# A helical minibinder against ribosomal protein bS16

The binder covers a mostly helical surface of small ribosomal subunit protein bS16 from Chitinophagaceae, where basic side chains lie among aromatic and aliphatic ones. The starting design has 75 residues and meets this surface with its third and fourth helices and its C-terminal tail. Every structure and every effect on binding described here comes from prediction, so each is presumably a sensible estimate, but none is a measurement.

Target: MPVKIRLQRHGSKKRPFYFIVVADARSPRDGKFIQKLGTYNPLTVPATIQLDRQKALDWLHKGAQPTDTVRRILSYKGVLYLKHLLRGVKLGLFDEATAMEKFQKWHAEHEVQVKKRQETNARERRPRRGGAGAPPVRPRRGE

Starting design: GDEDGERLEELREAFEAAAEAGDYAGTREAARALKPFPPEAEVLLEVSDEQFRRYFQPLAEDMSELLEYPDFFNQ

Modelled complex:
């Protein structure tokens, strides 16, 4: 029975918000799911992602198939790197404690880069309204 | 595209070509050339030659996966 990790759309028509879910491939995209792994808000710059890495990794080990967009999320949140580090443990290159140290170093450097991008994009987070092909409406700039 | 994106794509193609050909030494050399991109290549570089040959397929797959999706913000 194929199990997928995919995005489930929530929010309003103009303000999309996604759950990252594990679901049977035969289930409707926005219907029943087995487990929620996190959330994805595409309206922020950079996009805001909350993800339970351990649960995602457990499902990957069980053979769950992520969609391409979810694979990008898993990479960004370090799940694919953690999977690779744990292979190193299995191969005897280092123990699990060392693998977690490598992951924490990656995570710290990753969070620095995320913060830099958030600061670079801060003054360009204005919601835009009007014009041809206007993007989805975001929270008003109330000031 | 920009030169960083073109360089990364060329390096990724070189890695995948070597891995597809079963060129173990070429695959490791290509992984070294991908610095400073991700530190994720370290496992490929740290395994013994025997381990690399024995576990070549899953190690190459891991690296290809990491290279295909490096970062939302840089793509």
């Amino acid at each position: 029975m194929p199990v997928k990790i995919r995005l489930q759309r929530h929010g309003s028509k103009k303000r999309p918000f996604y759950f990252i879910v594990v679901a049977d491939a035969r289930s409707p995209r926005d219907g029943k799911f087995i487990q929620k792994l996190g959330t994805y808000n595409p309206l922020t710059v950079p996009a805001t992602i909350q993800l339970d890495r351990q649960k995602a990794l457990d499902w990957l080990h069980k053979g769950a198939q992520p969609t391409d967009t979810v694979r990008r999320i898993l990479s960004y949140k370090g799940v694919l790197y953690l999977k690779h580090l744990l292979r190193g443990v299995k191969l005897g290159l280092f123990d699990e404690a060392t693998a977690m140290e490598k992951f924490q170093k990656w995570h710290a450097e990753h969070e620095v880069q995320v913060k830099k991008r958030q600061e670079t994009n801060a003054r360009e987070r204005r919601p835009r309204r009007g014009g041809a092909g206007a993007p989805p409406v975001r929270p008003r700039r109330g000031e | 595209g920009d030169e960083d994106g073109e360089r990364l794509e060329e390096l990724r193609e070189a890695f995948e070509a070597a891995a597809e050909a079963g060129d173990y030494a070429g695959t490791r050399e290509a992984a070294r050339a991908l610095k400073p991109f991700p530190p994720e290549a370290e496992v490929l570089l740290e395994v013994s030659d025997e381990q690399f040959r024995r576990y070549f397929q899953p190690l190459a797959e891991d690296m290809s996966e990491l290279l295909e999706y490096p970062d939302f913000f840089n793509q």

Initially, binder helix 3 sets Val43 against target His84, Leu93 and Phe94, and Glu42 against target Lys102. On helix 4, binder Asp62 and Glu65 pair with target Arg87 and Lys83, while the tail rests on target Arg72 and Tyr76. All substitutions are in the binder. Each design is built from and compared with the parent, meaning the best design so far.

## E16R, L66M, P70K and F72W

With E16R, L66M, P70K and F72W, the design outperforms the starting sequence in silico and becomes the parent. Binder Met66 keeps the leucine's packing on target Leu80 and His84 but loses Tyr81. Binder Trp72 only grazes target Tyr40, whereas the phenylalanine lay against Arg72. Position 70 still just brushes target Ser75, and position 16 has no lasting contact. These contacts do not explain the gain, and no single substitution can be credited.

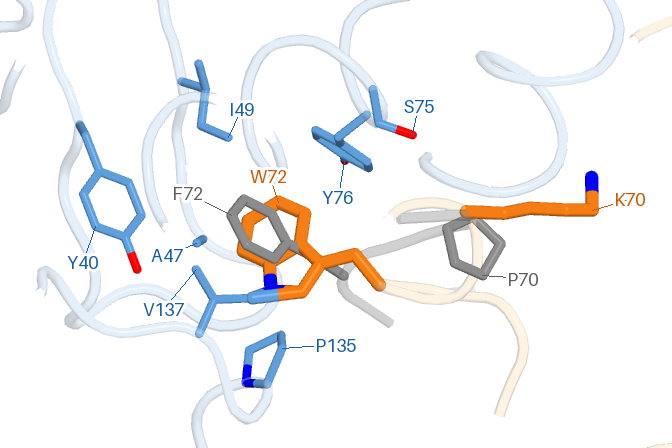
F72W and P70K near target Tyr40, Ser75 and Tyr76, with old side chains gray, new ones orange and target residues blue. Here and below, any dashes link polar atoms that lie close in one sampled model; the discussion ignores those that don't recur across predictions.

## E42R, V47I, L59F and Y69R

Combining E42R, V47I, L59F and Y69R has a strongly negative predicted effect, and no reliable binding mode emerges. In the parent, binder Glu42 pairs with target Lys102, and binder Tyr69 hydrogen-bonds to target Asp68 while lying against Arg71 and Arg72. Both new arginines would face positive charge, a plausible source of repulsion. The bulkier Ile47 and Phe59 may also disturb packing on target Leu93 and Arg87, respectively.

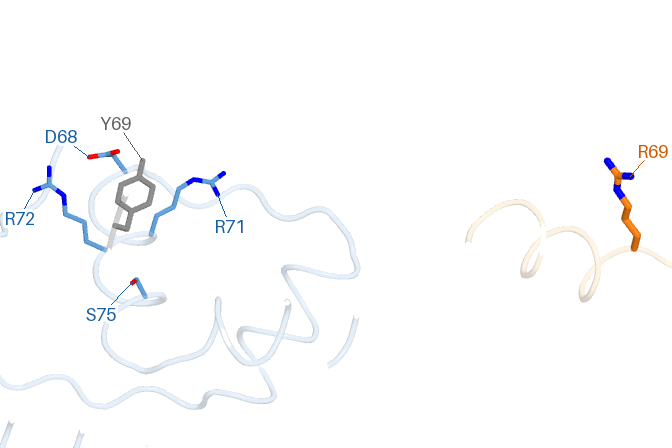
Y69R overlaid on the parent's pose, beside target Asp68, Arg71, Arg72 and Ser75.

## V43L

V43L is predicted to be neutral, and the parent stays. Binder Val43 sits against target His84, Gly88, Leu93 and Phe94. The longer leucine retains His84 and Phe94, while binder Pro58 gains packing on target Arg87. This nonpolar site seems to accept either aliphatic side chain.

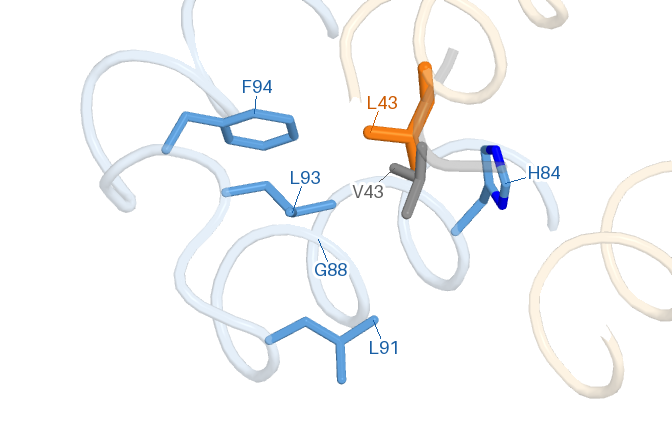
V43L among target His84, Gly88, Leu93 and Phe94.

## D62V

D62V is predicted to destabilize the complex severely, leaving the binder's placement uncertain. From helix 4, binder Asp62 forms a hydrogen bond to target His84 and a salt bridge to Arg87. Valine can make neither, which probably accounts for the loss.

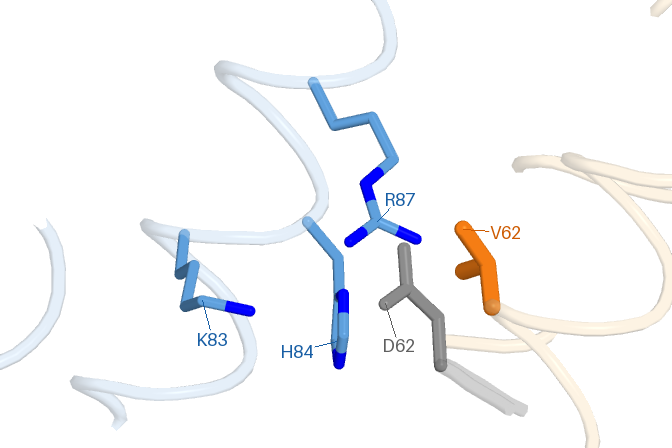
D62V beside target Lys83, His84 and Arg87.

## A41F, E42Q, E65D and F73L

The design carrying A41F, E42Q, E65D and F73L underperforms by a wide margin in silico and has no dependable pose. Gln42 removes the charge facing target Lys102, and Asp65 shortens the acid that reaches target Arg71 and Lys83. Phe41 adds bulk near target His84, while Leu73 replaces a ring resting on target Tyr76. Their shares cannot be separated.

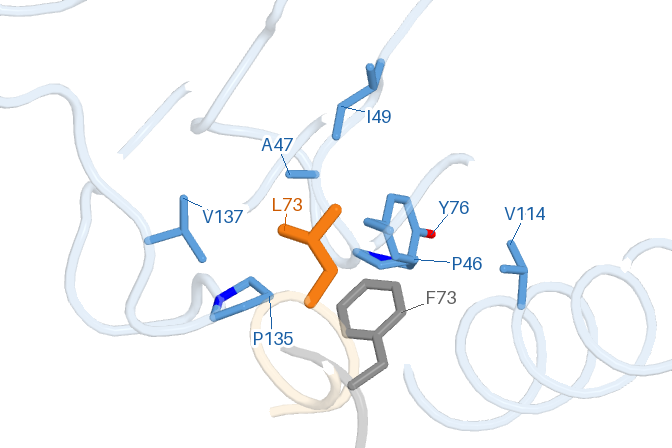
F73L overlaid on the parent's pose, near target Ala47, Ile49 and Tyr76.

## E42V

For E42V, the predicted effect is strongly negative, with no trustworthy arrangement of the two chains. The substitution removes the carboxylate that binder helix 3 offers to target Lys102. Because it stands alone, it suggests that this salt bridge matters, although valine's poor helix propensity could contribute.

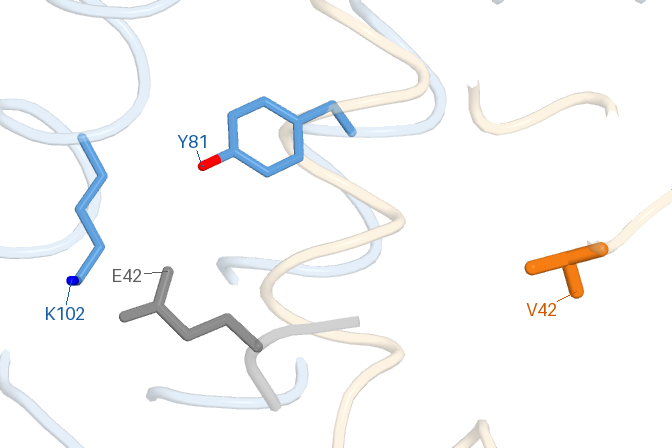
E42V overlaid on the parent's pose, near target Tyr81 and Lys102.

## E46R

E46R is predicted to be highly deleterious, and the model cannot place the binder with confidence. Binder Glu46, on helix 3, packs against target Leu93. That contact alone hardly explains the result, but target Lys102 is nearby, so reversing the charge may introduce repulsion.

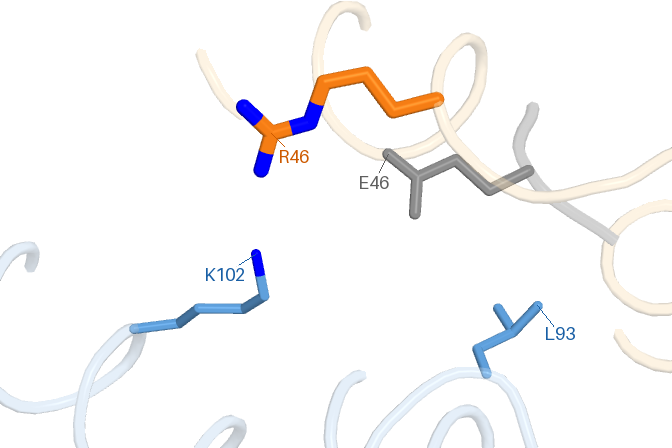
E46R overlaid on the parent's pose, near target Leu93 and Lys102.

## D62T

In silico, D62T underperforms the parent heavily and yields no settled pose. Threonine can hydrogen-bond, but it cannot replace the aspartate's salt bridge to target Arg87. Taken with valine, this suggests a need for negative charge beside target His84 and Arg87, though both replacements are also β-branched and less suited to a helix.

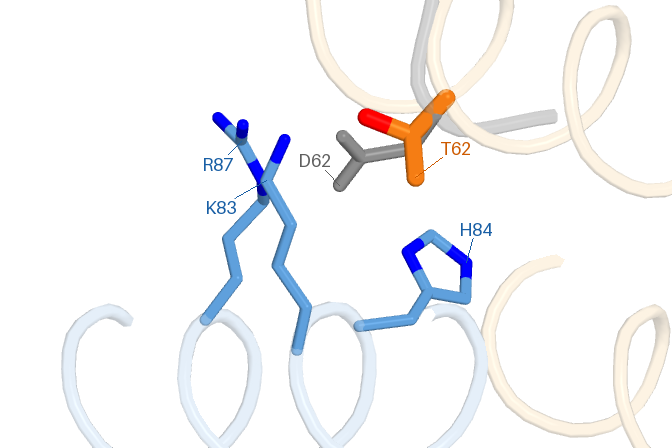
D62T beside target Lys83, His84 and Arg87.

## E40K, E42A, D62E and E65R

Together, E40K, E42A, D62E and E65R are predicted to destabilize the complex greatly, and its geometry is unresolved. Ala42 cannot pair with target Lys102, and Arg65 puts a positive charge where glutamate bridged target Arg71 and Lys83. Lys40 reverses another charge near target Tyr81, while Glu62 stays acidic. The shift toward positive charge probably suits this basic surface poorly.

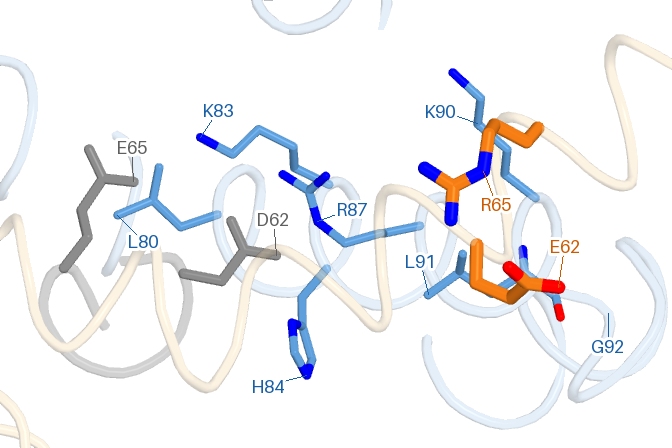
E65R and D62E overlaid on the parent's pose, near target Leu80, Lys83, His84 and Arg87.

## E42Q, L44T, E65D and K70R

The predicted effect of E42Q, L44T, E65D and K70R is sharply negative, with no credible binding mode. Binder Leu44 and Lys70 only skim target His84 and Ser75, respectively. The likelier causes are the neutral Gln42 and the shorter Asp65, both at salt-bridging positions, but neither is tested alone.

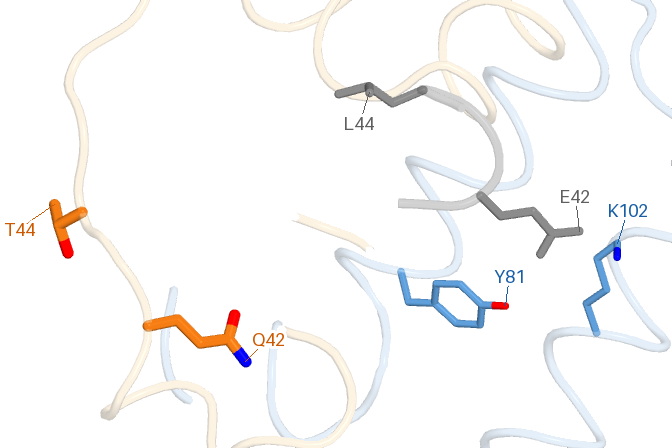
E42Q and L44T overlaid on the parent's pose, with target Tyr81 and Lys102.

## D2E and M63L

D2E with M63L is predicted to stabilize the complex substantially, and this design becomes the parent. Neither position, on binder helices 1 and 4, touches the target steadily before or after. Elsewhere, binder Glu42 gains a salt bridge to target Lys105, Pro58 packs on target Arg87, and Leu59 on target Leu93. The effect is presumably indirect, perhaps through how the helices settle, and cannot be assigned to either substitution.

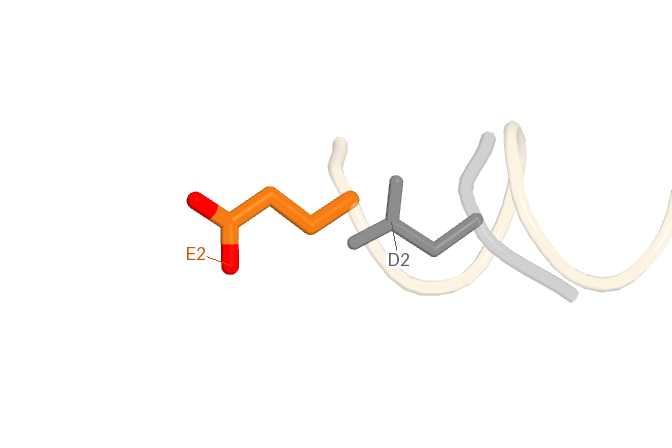
D2E, with no target residue close enough to be drawn.

## E40I and Y69N

E40I plus Y69N is predicted to be very deleterious, and the pose becomes unreliable. In the new parent, binder Glu40 packs on target Tyr81 and Trp106 and hydrogen-bonds to the latter, a bond isoleucine cannot make. Asn69 is probably too small to span target Asp68, Arg71 and Arg72 as tyrosine does. Either loss could matter.

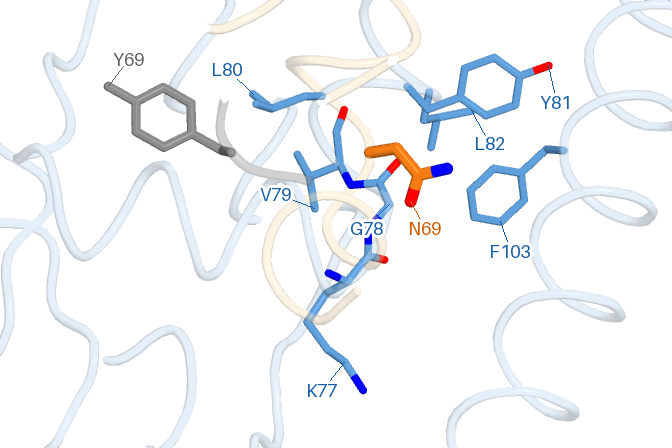
Y69N overlaid on the parent's pose, with target Lys77, Leu80, Tyr81 and Phe103.

## E40D, E42Y, V47L and F73M

With E40D, E42Y, V47L and F73M, the design underperforms badly in silico and finds no convincing placement. Asp40 may fall short of target Trp106, Tyr42 lacks the charge for target Lys105, and Leu47 changes the shape presented to target Leu93. Met73 replaces a ring that now nestles among target Tyr40, Ala47, Ile49, Arg72, Ile73 and Tyr76. The cause remains ambiguous.

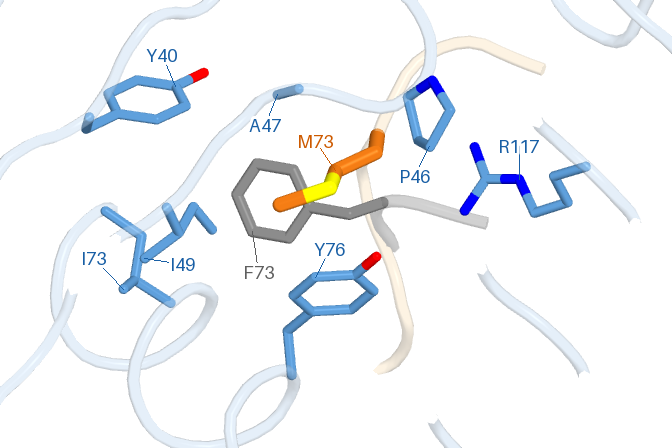
F73M among target Tyr40, Ala47, Ile49, Ile73 and Tyr76.

## P38A

The predicted effect of P38A is positive, and the design is carried forward as the parent. This binder loop position, shortly before helix 3, has no persistent target contact as either residue. Binder Glu42, however, now pairs with target Lys102 as well as Lys105. Releasing the proline's backbone constraint may let the helix sit more favorably.

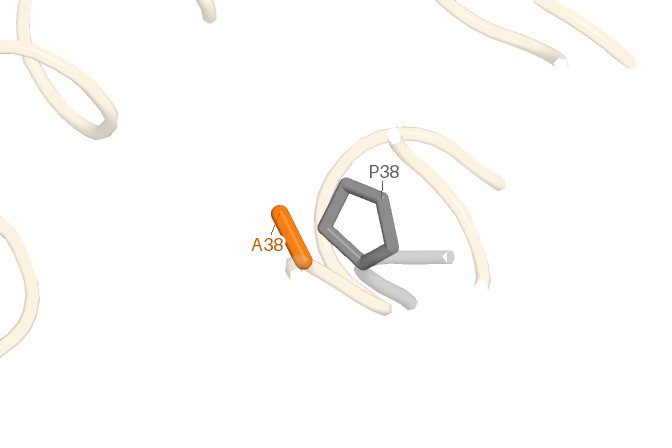
P38A, with no target residue near enough to appear.

## E42K and V43G

E42K with V43G is predicted to destabilize the complex markedly. Binder Lys42 loses the salt bridges to target Lys102 and Lys105, and Gly43 has no side chain to pack on target His84 and Phe94. Binder Tyr69 also stops packing on target Asp68. Charge reversal and lost packing may both contribute, and glycine could loosen the helix.

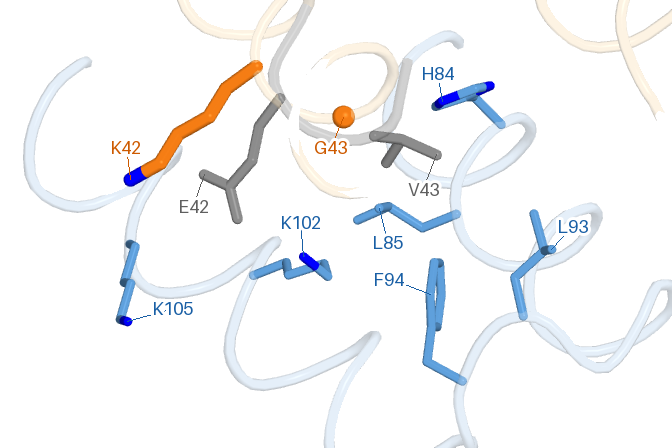
V43G and E42K facing target His84, Phe94, Lys102 and Lys105.

## E40L

On its own, E40L has a large negative predicted effect. Leucine still packs on target Tyr81 and Trp106, but the hydrogen bond to Trp106 disappears. So do the salt bridge from binder Glu42 to target Lys105 and the packing of binder Leu59 and Tyr69 on target Leu93 and Asp68. Despite its aromatic neighbors, this position appears to need more than hydrophobic contact.

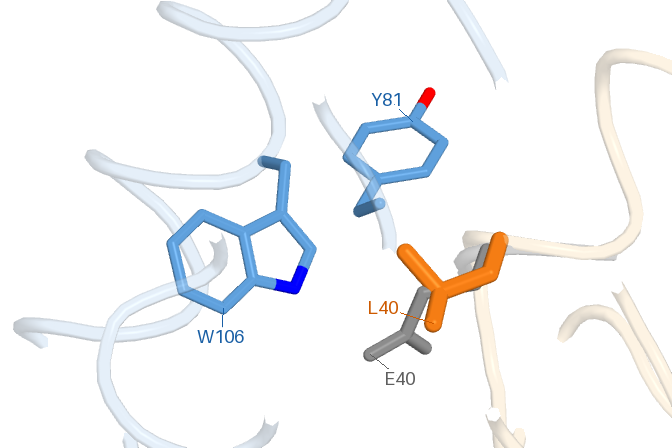
E40L against target Tyr81 and Trp106.

## E9A, E29A, D62E and Y69L

The combination of E9A, E29A, D62E and Y69L underperforms the parent in silico. Binder Glu62 preserves the aspartate's bonds to target His84 and Arg87, consistent with a need for an acid there. Leu69 packs on target Arg71, Arg72 and Ser75 but loses the hydrogen bond to Asp68, and contacts with target Lys105 and Leu93 drop away elsewhere. The missing hydroxyl is a plausible cause, although the two alanines, both without steady target contacts, also make the binder less acidic.

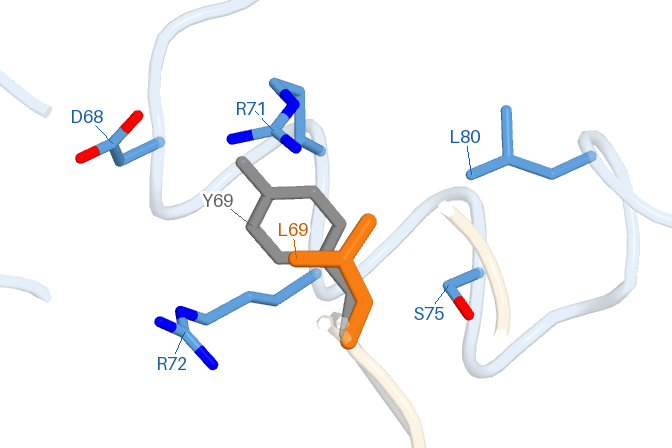
Y69L near target Asp68, Arg71, Arg72 and Ser75.

## E9M, Y55E, L59V and F73I

E9M, Y55E, L59V and F73I are jointly predicted to be strongly deleterious, and the binder shifts position. Glu55 keeps target Leu91 but loses Leu93, which binder Val59 and Gln51 also cease to pack against. Ile73 retains only target Tyr76 from the phenylalanine's pocket and adds a backbone hydrogen bond with target Arg117. Position 9 remains out of contact. Thinner packing at two sites may explain the decline.

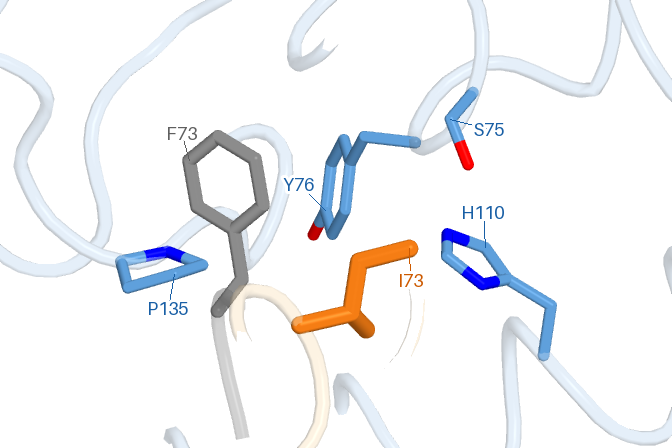
F73I with the old binder overlaid on the new pose, near target Ser75, Tyr76 and His110.

## Q51R and F73L

Q51R with F73L is predicted to be about neutral, so the parent is kept. Binder Arg51 packs on target Leu93 just as glutamine does. Leu73 gives up most of the phenylalanine's pocket and lies against target Tyr76 and Arg117, while binder Asn74 loses its backbone hydrogen bond with Arg117. The ring's broad contact thus seems dispensable, unless Arg51 compensates.

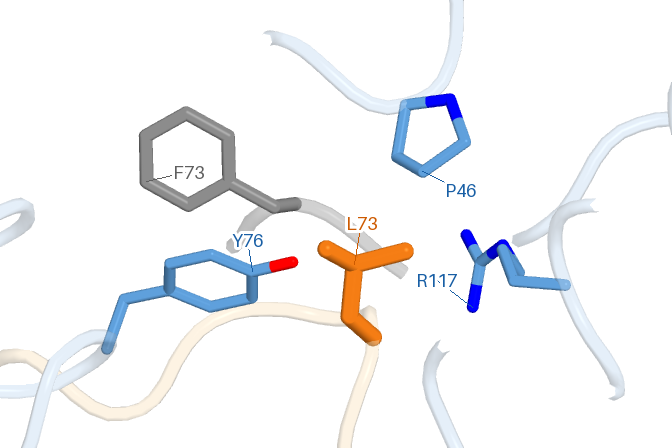
F73L with the old binder overlaid on the new pose, near target Pro46, Tyr76 and Arg117.

## The final design

The best design overall comes from the P38A step and carries D2E, E16R, P38A, M63L, L66M, P70K and F72W. It far outperforms the starting design in silico, and its interface is predicted with confidence.

Final design: GEEDGERLEELREAFRAAAEAGDYAGTREAARALKPFAPEAEVLLEVSDEQFRRYFQPLAEDLSEMLEYKDWFNQ

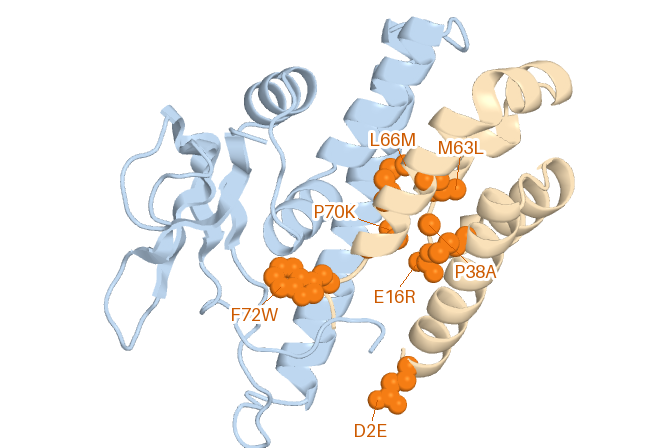
The final complex, with the target pale blue, the binder pale orange and side chains that differ from the start shown as orange spheres.

## What this target wants from a binder

The predictions favor acidic side chains facing the target's basic helices. Binder Glu42 pairs with target Lys102 and Lys105, Glu46 with Lys102, and Asp62 with Arg87 and His84. Binder Glu40 supplies a hydrogen bond to target Trp106. Single substitutions support all four positions. Binder Glu65, which bridges target Arg71 and Lys83, fits the pattern but is only changed in combination.

Nonpolar packing complements these charges. Binder position 43 takes valine or leucine against target His84 and Phe94. Binder Val47, Tyr55 and Leu59 cover target Leu93, and Met66 lies on target Leu80, Tyr81 and His84. Binder Tyr69 offers a ring to target Arg71 and Arg72 and a hydrogen bond to Asp68. In the tail, Trp72 rests on target Thr69 and Arg72, and position 73 sets a hydrophobic side chain against target Tyr76, where leucine may suffice.

The predictions disfavor neutralizing or reversing the interface acids and, less conclusively, shrinking the side chains at binder positions 43, 55, 59 and 69. They also reward some substitutions outside the interface, such as P38A, that appear to help existing contacts form.